# Mutating a minibinder against an unannotated Actinomycetes protein

The target is an unannotated protein from Actinomycetes, possibly a single domain of it.

Target sequence: MFIFGAIDFSAALVRVGKLLGFKVTVVDARPIFATKKRFQEADEVVVDWPHRWLEKQHVDPRTVIAVLTHDAKFDVPALVIALRTNAGYVGAMGSRRTHEDRLARLKEAGLTDDELARLYSPIGLDLGARTPEETAISIAAQMVQSRWGGTGASLATRSGPIHPGAPR

Starting binder sequence: QTFEEALREAFEEFDGLKEVIREEEFSEAEAREYFRYFARYTRDLLEMYARSEEERRIGERVLREFRRRFEEFIEERSQ

Folding the sequences together gives this model.
């Protein structure tokens, strides 16, 4: 799990990511935010530009990427690279307006519609989340749903097996 | 964002770095490591917004001033 942006919200996602058995790396270019003391539960805390760090990483379908800053100088370059990897999940935090501006900039950078369709923005499931922890759960639930192809529907309102079988 | 805004941010972030070093009780080695991160980030930011040779010279001068102030800060902490 790669978390880009060392904000207070990021700490909640680190805890949830560790609970799910992820190796969790927090990356932020700004040294005052990306300290080991603030992210003690993370496996790694990196002070670097997220896009420069990501270019050096091995990325596979088990990799999940969450962009949690709202600053285009960090977010757009990181997403250009992330959406061209085979990462299993790429999400970005922001308002609907931030998402629209971000999409325009990503198109200007030459991303195709197919590459852009891989982006979860705004990040997370609509759970009505109000706390950092509840929002971290909504993000992590979307990561799990994306991995296994789950519908996200209430099991109480569905018929058939709880695990409806791998291929269909 | 302008070069002048980037300079203002750099000075604010330098003050923030000193606060983090104090509050999180960094060793001298950790403090020096984080100053190197600060200097790298600050150079990258100032180069991103510099539009003239004059602004590039200003950025280099400011980075040298941050190093001088950081060494003073470290000496004061060790007393």

All structures here are computed models, and every binding outcome is a prediction drawn from them, not a measurement.

## 1. V20Y

Q: What does V20Y, in the binder's first helix, do to the starting design?

A: Predicted binding is greatly reduced. V20 rests against target I32, a pairing of two greasy, branched side chains. With tyrosine, the binder has no reliable placement on the target, probably because the ring is too bulky for this spot. The starting design is kept.

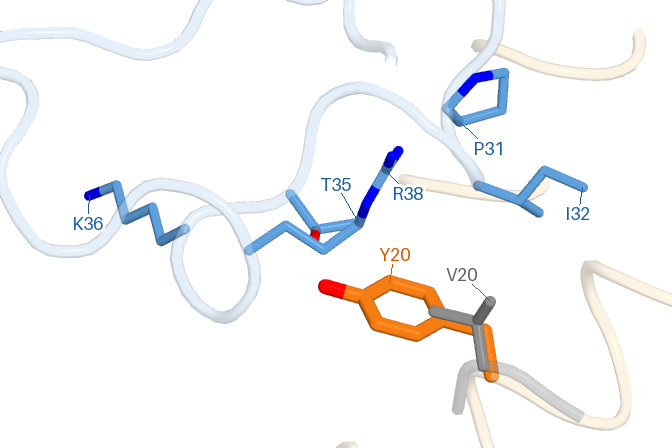
V20Y near target P31, I32, T35, K36 and R38, with the old side chain gray, the new one orange and target residues blue. These views use one predicted model apiece and draw its polar contacts as dashes; the description keeps to bonds found in a majority of the models.

## 2. E24D/F26W/Y41V

Q: How does the binder respond to E24D/F26W/Y41V?

A: This candidate ranks far worse, with no trustworthy docked model, and is dropped. In the starting binder, E24 hydrogen-bonds to target T35, lies against T35 and K37, and forms a salt bridge with R38. Binder loop residue F26 only grazes T35, while Y41, in helix 2, covers target A29, R30, W49 and F74. Aspartate has less reach and valine much less surface, so either could hurt, as could the larger tryptophan.

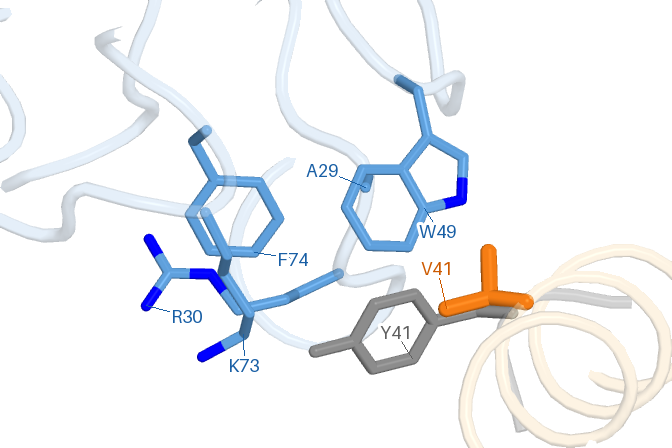
Y41V, laid onto the earlier design's pose, with target A29, R30, W49, K73 and F74.

## 3. T42V

Q: What follows from T42V in binder helix 2?

A: The mutation is expected to enhance affinity, giving a new best design so far. Neither side chain keeps steady contact with the target, but a salt bridge appears between binder E9 and target K73. Replacing a hydroxyl with a methyl may improve the binder's internal packing and so adjust how its helices sit.

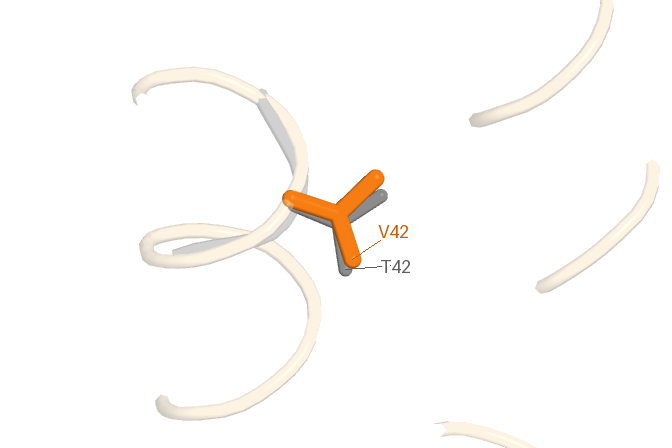
T42V, with no target residue close enough to draw.

## 4. L17Y/V20I/D44N

Q: How does the T42V design fare with L17Y/V20I/D44N added?

A: Computed binding drops sharply, and the candidate, whose placement is uncertain, is set aside. Binder L17 brushes target I32 and V20 sits against it, so enlarging both may crowd that residue. Binder D44 packs against and hydrogen-bonds to target W49 and pairs with the positive R52. Asparagine keeps the shape but lacks the charge for that salt bridge. Any of these changes could be responsible.

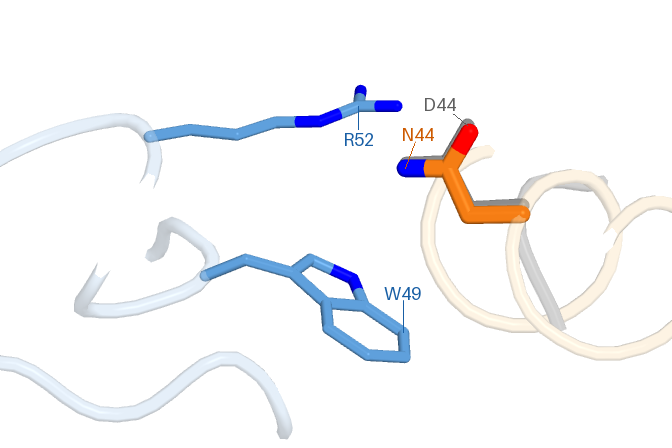
D44N beside target W49 and R52.

## 5. Y37W/I74M/E75R

Q: What is the effect of Y37W/I74M/E75R?

A: The modelled interface deteriorates, so these mutations are not kept. Tryptophan at binder position 37 meets target P31 and V47 just as tyrosine does, but binder Y34 loses its contact with V47. The larger ring may displace its neighbour. Positions 74 and 75, in binder helix 3, make no lasting target contact in either form, though an indirect effect is possible.

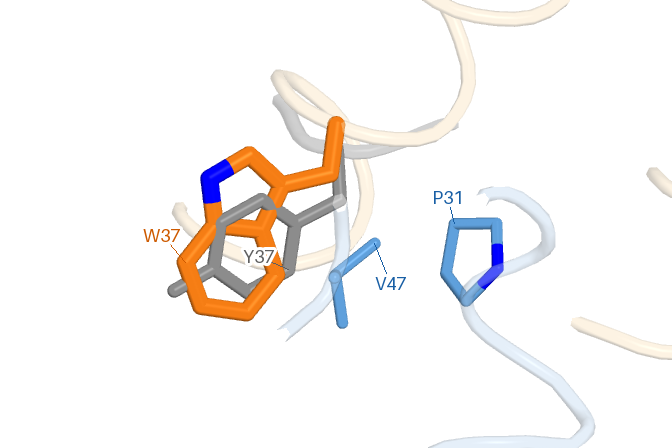
Y37W with target P31 and V47.

## 6. R40H/D44A

Q: What happens with R40H/D44A, one turn apart on binder helix 2?

A: The pair is expected to reduce affinity greatly and is discarded. Binder R40 hydrogen-bonds to the backbone of target V47, whereas the shorter histidine bonds to target R52 instead. Alanine at position 44 still touches target W49 but gives up both the hydrogen bond to it and the salt bridge with R52. These lost polar links are a likely cause, though each mutation's share is unknown.

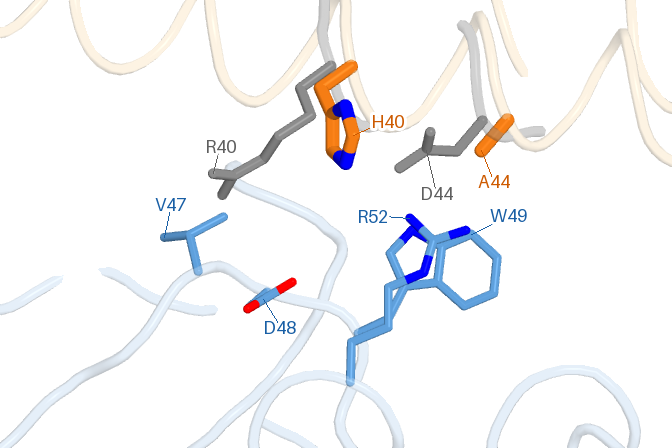
D44A and R40H with target V47, D48, W49 and R52.

## 7. R64A

Q: What does R64A, in binder helix 3, do?

A: Predicted binding is essentially unchanged. Neither arginine nor alanine engages the target here, and alanine suits a helix, so the long charged side chain appears dispensable. The T42V design remains the best design so far.

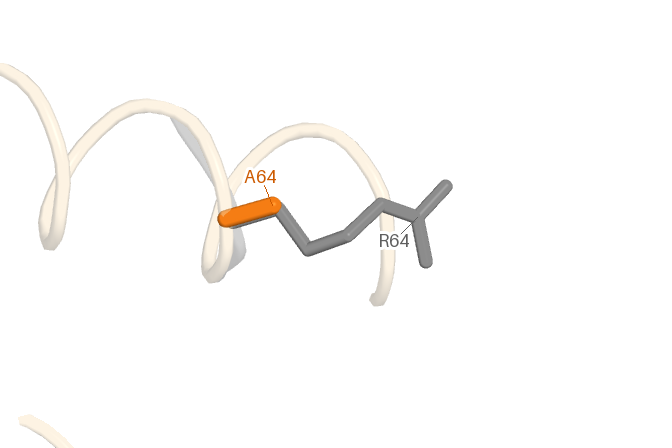
R64A, with no target residue near enough to show.

## 8. E13D/V20T/Y41L

Q: Where does E13D/V20T/Y41L rank?

A: It ranks far worse and is left behind, with no dependable model of the complex. Binder E13 and V20 both lie against target I32. Aspartate shortens the first, and threonine brings a hydroxyl to the second's nonpolar contact. Leucine at binder position 41 is hydrophobic but lacks the flat ring that spans target A29, R30, W49 and F74. All are plausible costs, and this candidate cannot separate them.

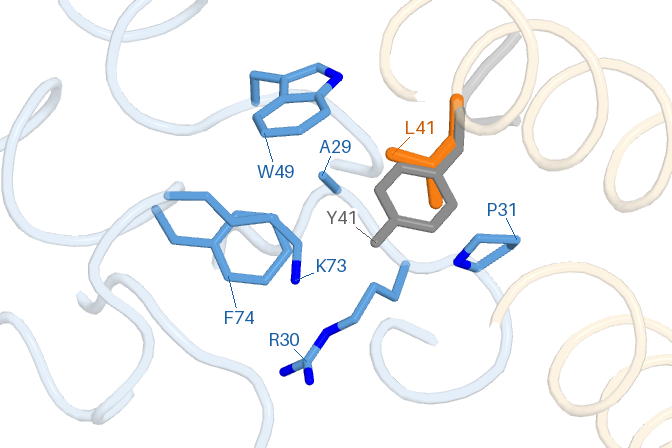
Y41L, placed on the earlier design's pose, with target A29, R30, P31, W49, K73 and F74.

## 9. F3Y/E13H

Q: What comes of F3Y/E13H in binder helix 1?

A: Computed binding goes up, and both mutations join T42V in the best design so far. Histidine at position 13 keeps the glutamate's contact with target I32 and also lies against target R30. Its ring may offer a better packing surface for both. Position 3 has no stable target contact before or after, which makes E13H the likelier contributor, although it is not tested alone.

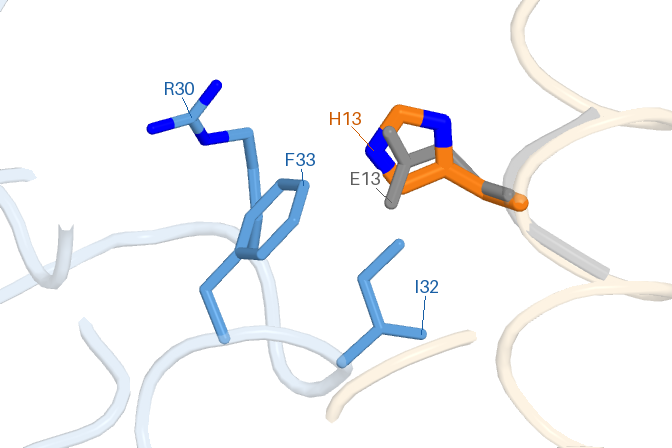
E13H with target R30, I32 and F33.

## 10. E54A

Q: How does E54A, in binder helix 3, compare?

A: Computed binding holds about level, and the mutation is not adopted. Position 54 does not engage the target as glutamate or alanine, so removing the charge presumably leaves the interface undisturbed.

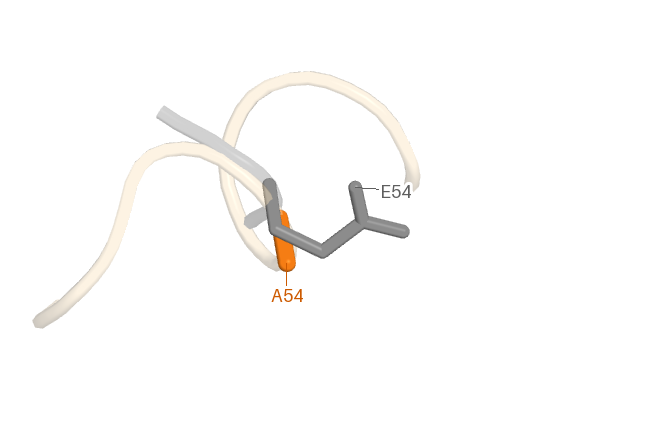
E54A, with no target residue within drawing range.

## 11. E23Y/Y37I/F38L

Q: What does E23Y/Y37I/F38L do to the interface?

A: The modelled interface deteriorates badly, and the candidate is rejected. Binder position 23 loses its faint contact with target K37. On helix 2, I37 still meets target P31 and V47, and L38 packs against P31, which F38 only skims.

Elsewhere, binder E24 gains a backbone hydrogen bond to target K37, but binder R40 loses its bond to the V47 backbone and sits near the like-charged target R52. Losing the ring at position 37 may let the helix shift unfavorably, though no single mutation can be blamed.

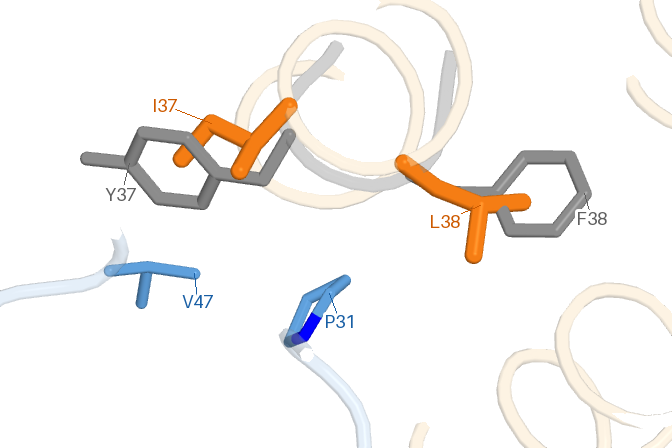
Y37I and F38L with target P31 and V47.

## 12. D15E/E65L

Q: What is the result of D15E/E65L, in binder helices 1 and 3?

A: The candidate ranks about the same, so neither mutation is carried forward. One lengthens an acidic side chain and the other makes one hydrophobic, but neither position holds a contact with the target before or after.

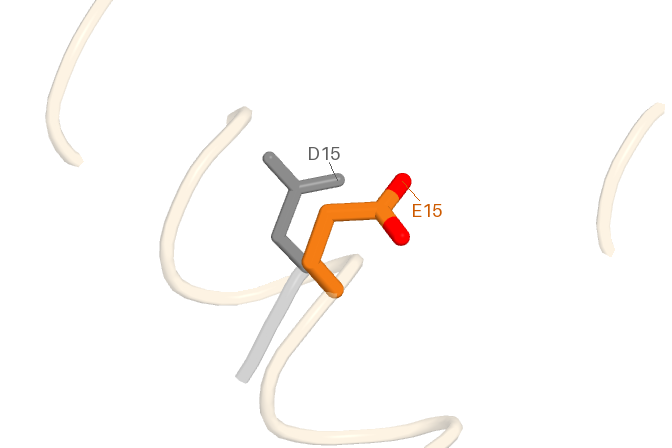
D15E, with no target residue close enough to appear.

## 13. R8A/F38L/Y49F

Q: How does the binder fare with R8A/F38L/Y49F?

A: Predicted binding is improved, and all three mutations enter the best design so far. Binder L38 again settles against target P31, where branched leucine may fit better than the rigid phenyl ring. Binder position 8 stays clear of the target, and position 49 gives up a marginal contact with target K73, while binder Q1 gains a hydrogen bond to that lysine.

The credit cannot be divided. Still, F38L also appears in candidate 11, which suggests that its partners there, E23Y or Y37I, cause that decline.

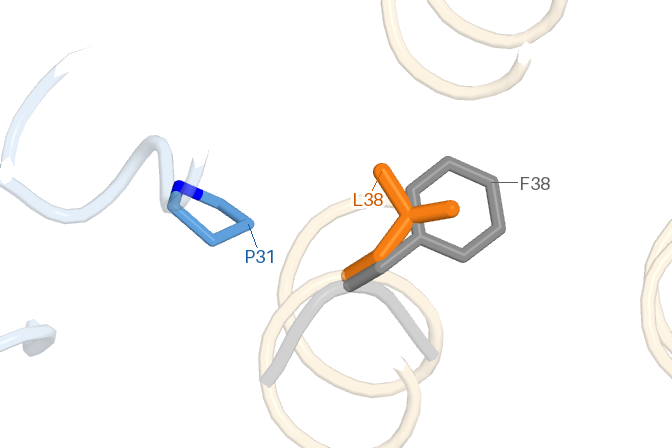
F38L next to target P31.

## 14. E24D/D44N/L45F

Q: What does E24D/D44N/L45F do to the updated design?

A: Computed binding falls steeply, no credible docking emerges, and the candidate is dropped. Binder E24 hydrogen-bonds to target T35 and lies along T35 and K37, which aspartate may be too short to do. D44N removes the charge that pairs with target R52, and L45F adds bulk against target K73. Both E24D and D44N also feature in earlier steep declines, but always alongside other mutations.

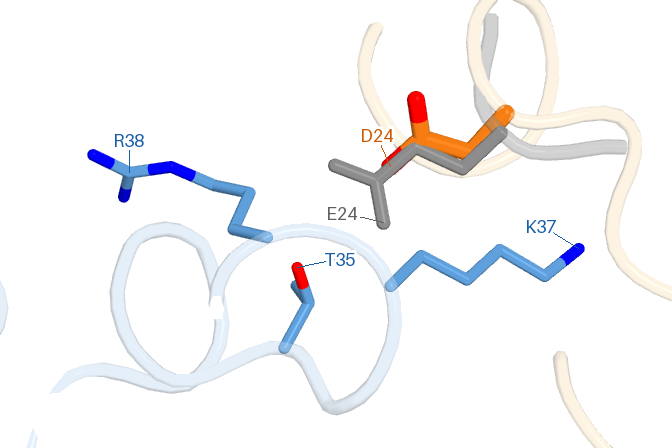
E24D with target T35, K37 and R38.

## 15. R40K

Q: What is the effect of R40K in binder helix 2?

A: Predicted binding stays about the same, and arginine is retained. Lysine trades the hydrogen bond to the target V47 backbone for a salt bridge with target D48, while also sitting near the positive target R52. The new attraction may roughly offset the lost bond and the repulsion.

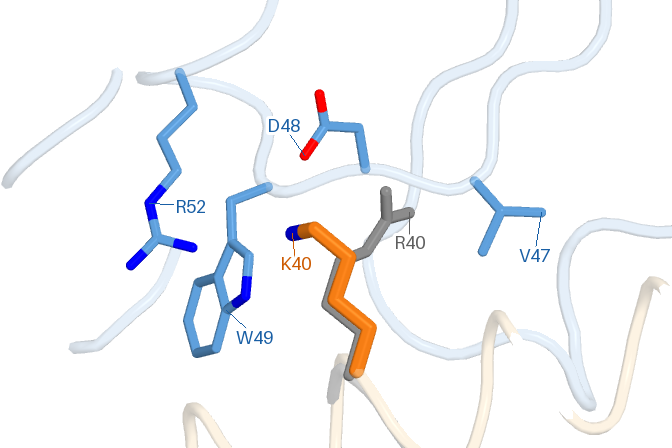
R40K with target V47, D48, W49 and R52.

## 16. V20L/Y41T

Q: How does V20L/Y41T turn out?

A: It is expected to reduce affinity severely, and the binder's position becomes uncertain, so it is not kept. Leucine changes the size and branching of the binder side chain against target I32. Threonine is probably too small and polar to replace binder Y41 across target A29, R30, W49 and F74. Either change could account for the result.

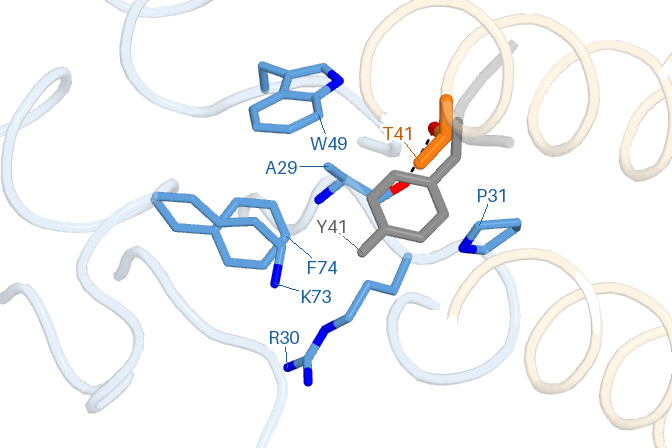
Y41T, overlaid on the earlier design's pose, with target A29, R30, P31, W49, K73 and F74.

## The final design and what the target wants

The best design overall is candidate 13, which carries F3Y/R8A/E13H/F38L/T42V/Y49F. Its modelled interface is confident, and it ranks far better than the start.

Final binder sequence: QTYEEALAEAFEHFDGLKEVIREEEFSEAEAREYFRYLARYVRDLLEMFARSEEERRIGERVLREFRRRFEEFIEERSQ

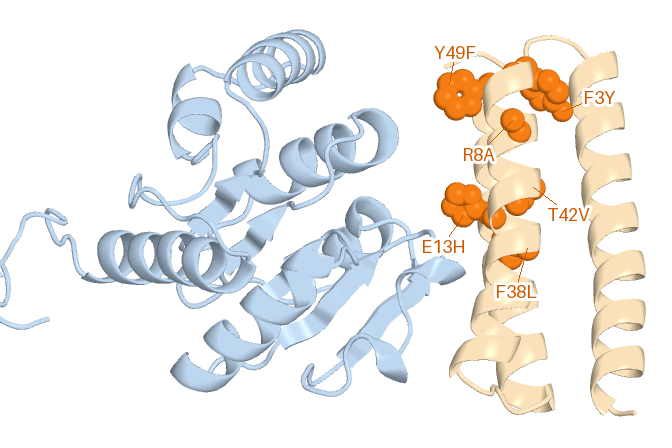
The whole final complex, with the target pale blue, the binder pale orange and side chains that differ from the start as orange spheres.

The predictions favor a binder whose second helix presents aromatic rings: Y41 across target A29, R30, W49 and F74, and Y34 and Y37 over target P31 and V47. Binder L38 adds nonpolar contact with target P31, while L45 and M48 pack at target K73, with M48 also reaching W49. From helix 1, the models favor compact V20 against target I32 and accommodate H13 against R30 and I32. Valine is preferred at binder position 42, apparently for an indirect reason.

The favored polar contacts are an acidic binder D44 for target W49 and R52, a long E24 for target T35, and arginine or lysine at position 40 near target V47 and D48. Binder Q1 and E9 supply further partners for target K73.

The clearest thing to avoid is a bulky ring at binder position 20. Predicted binding also falls in every candidate that otherwise replaces V20, shrinks Y41, neutralizes D44, shortens E24 or replaces Y37, although those mutations all come in combinations. The changes tried at binder positions 15, 54, 64 and 65, away from the target, make little predicted difference.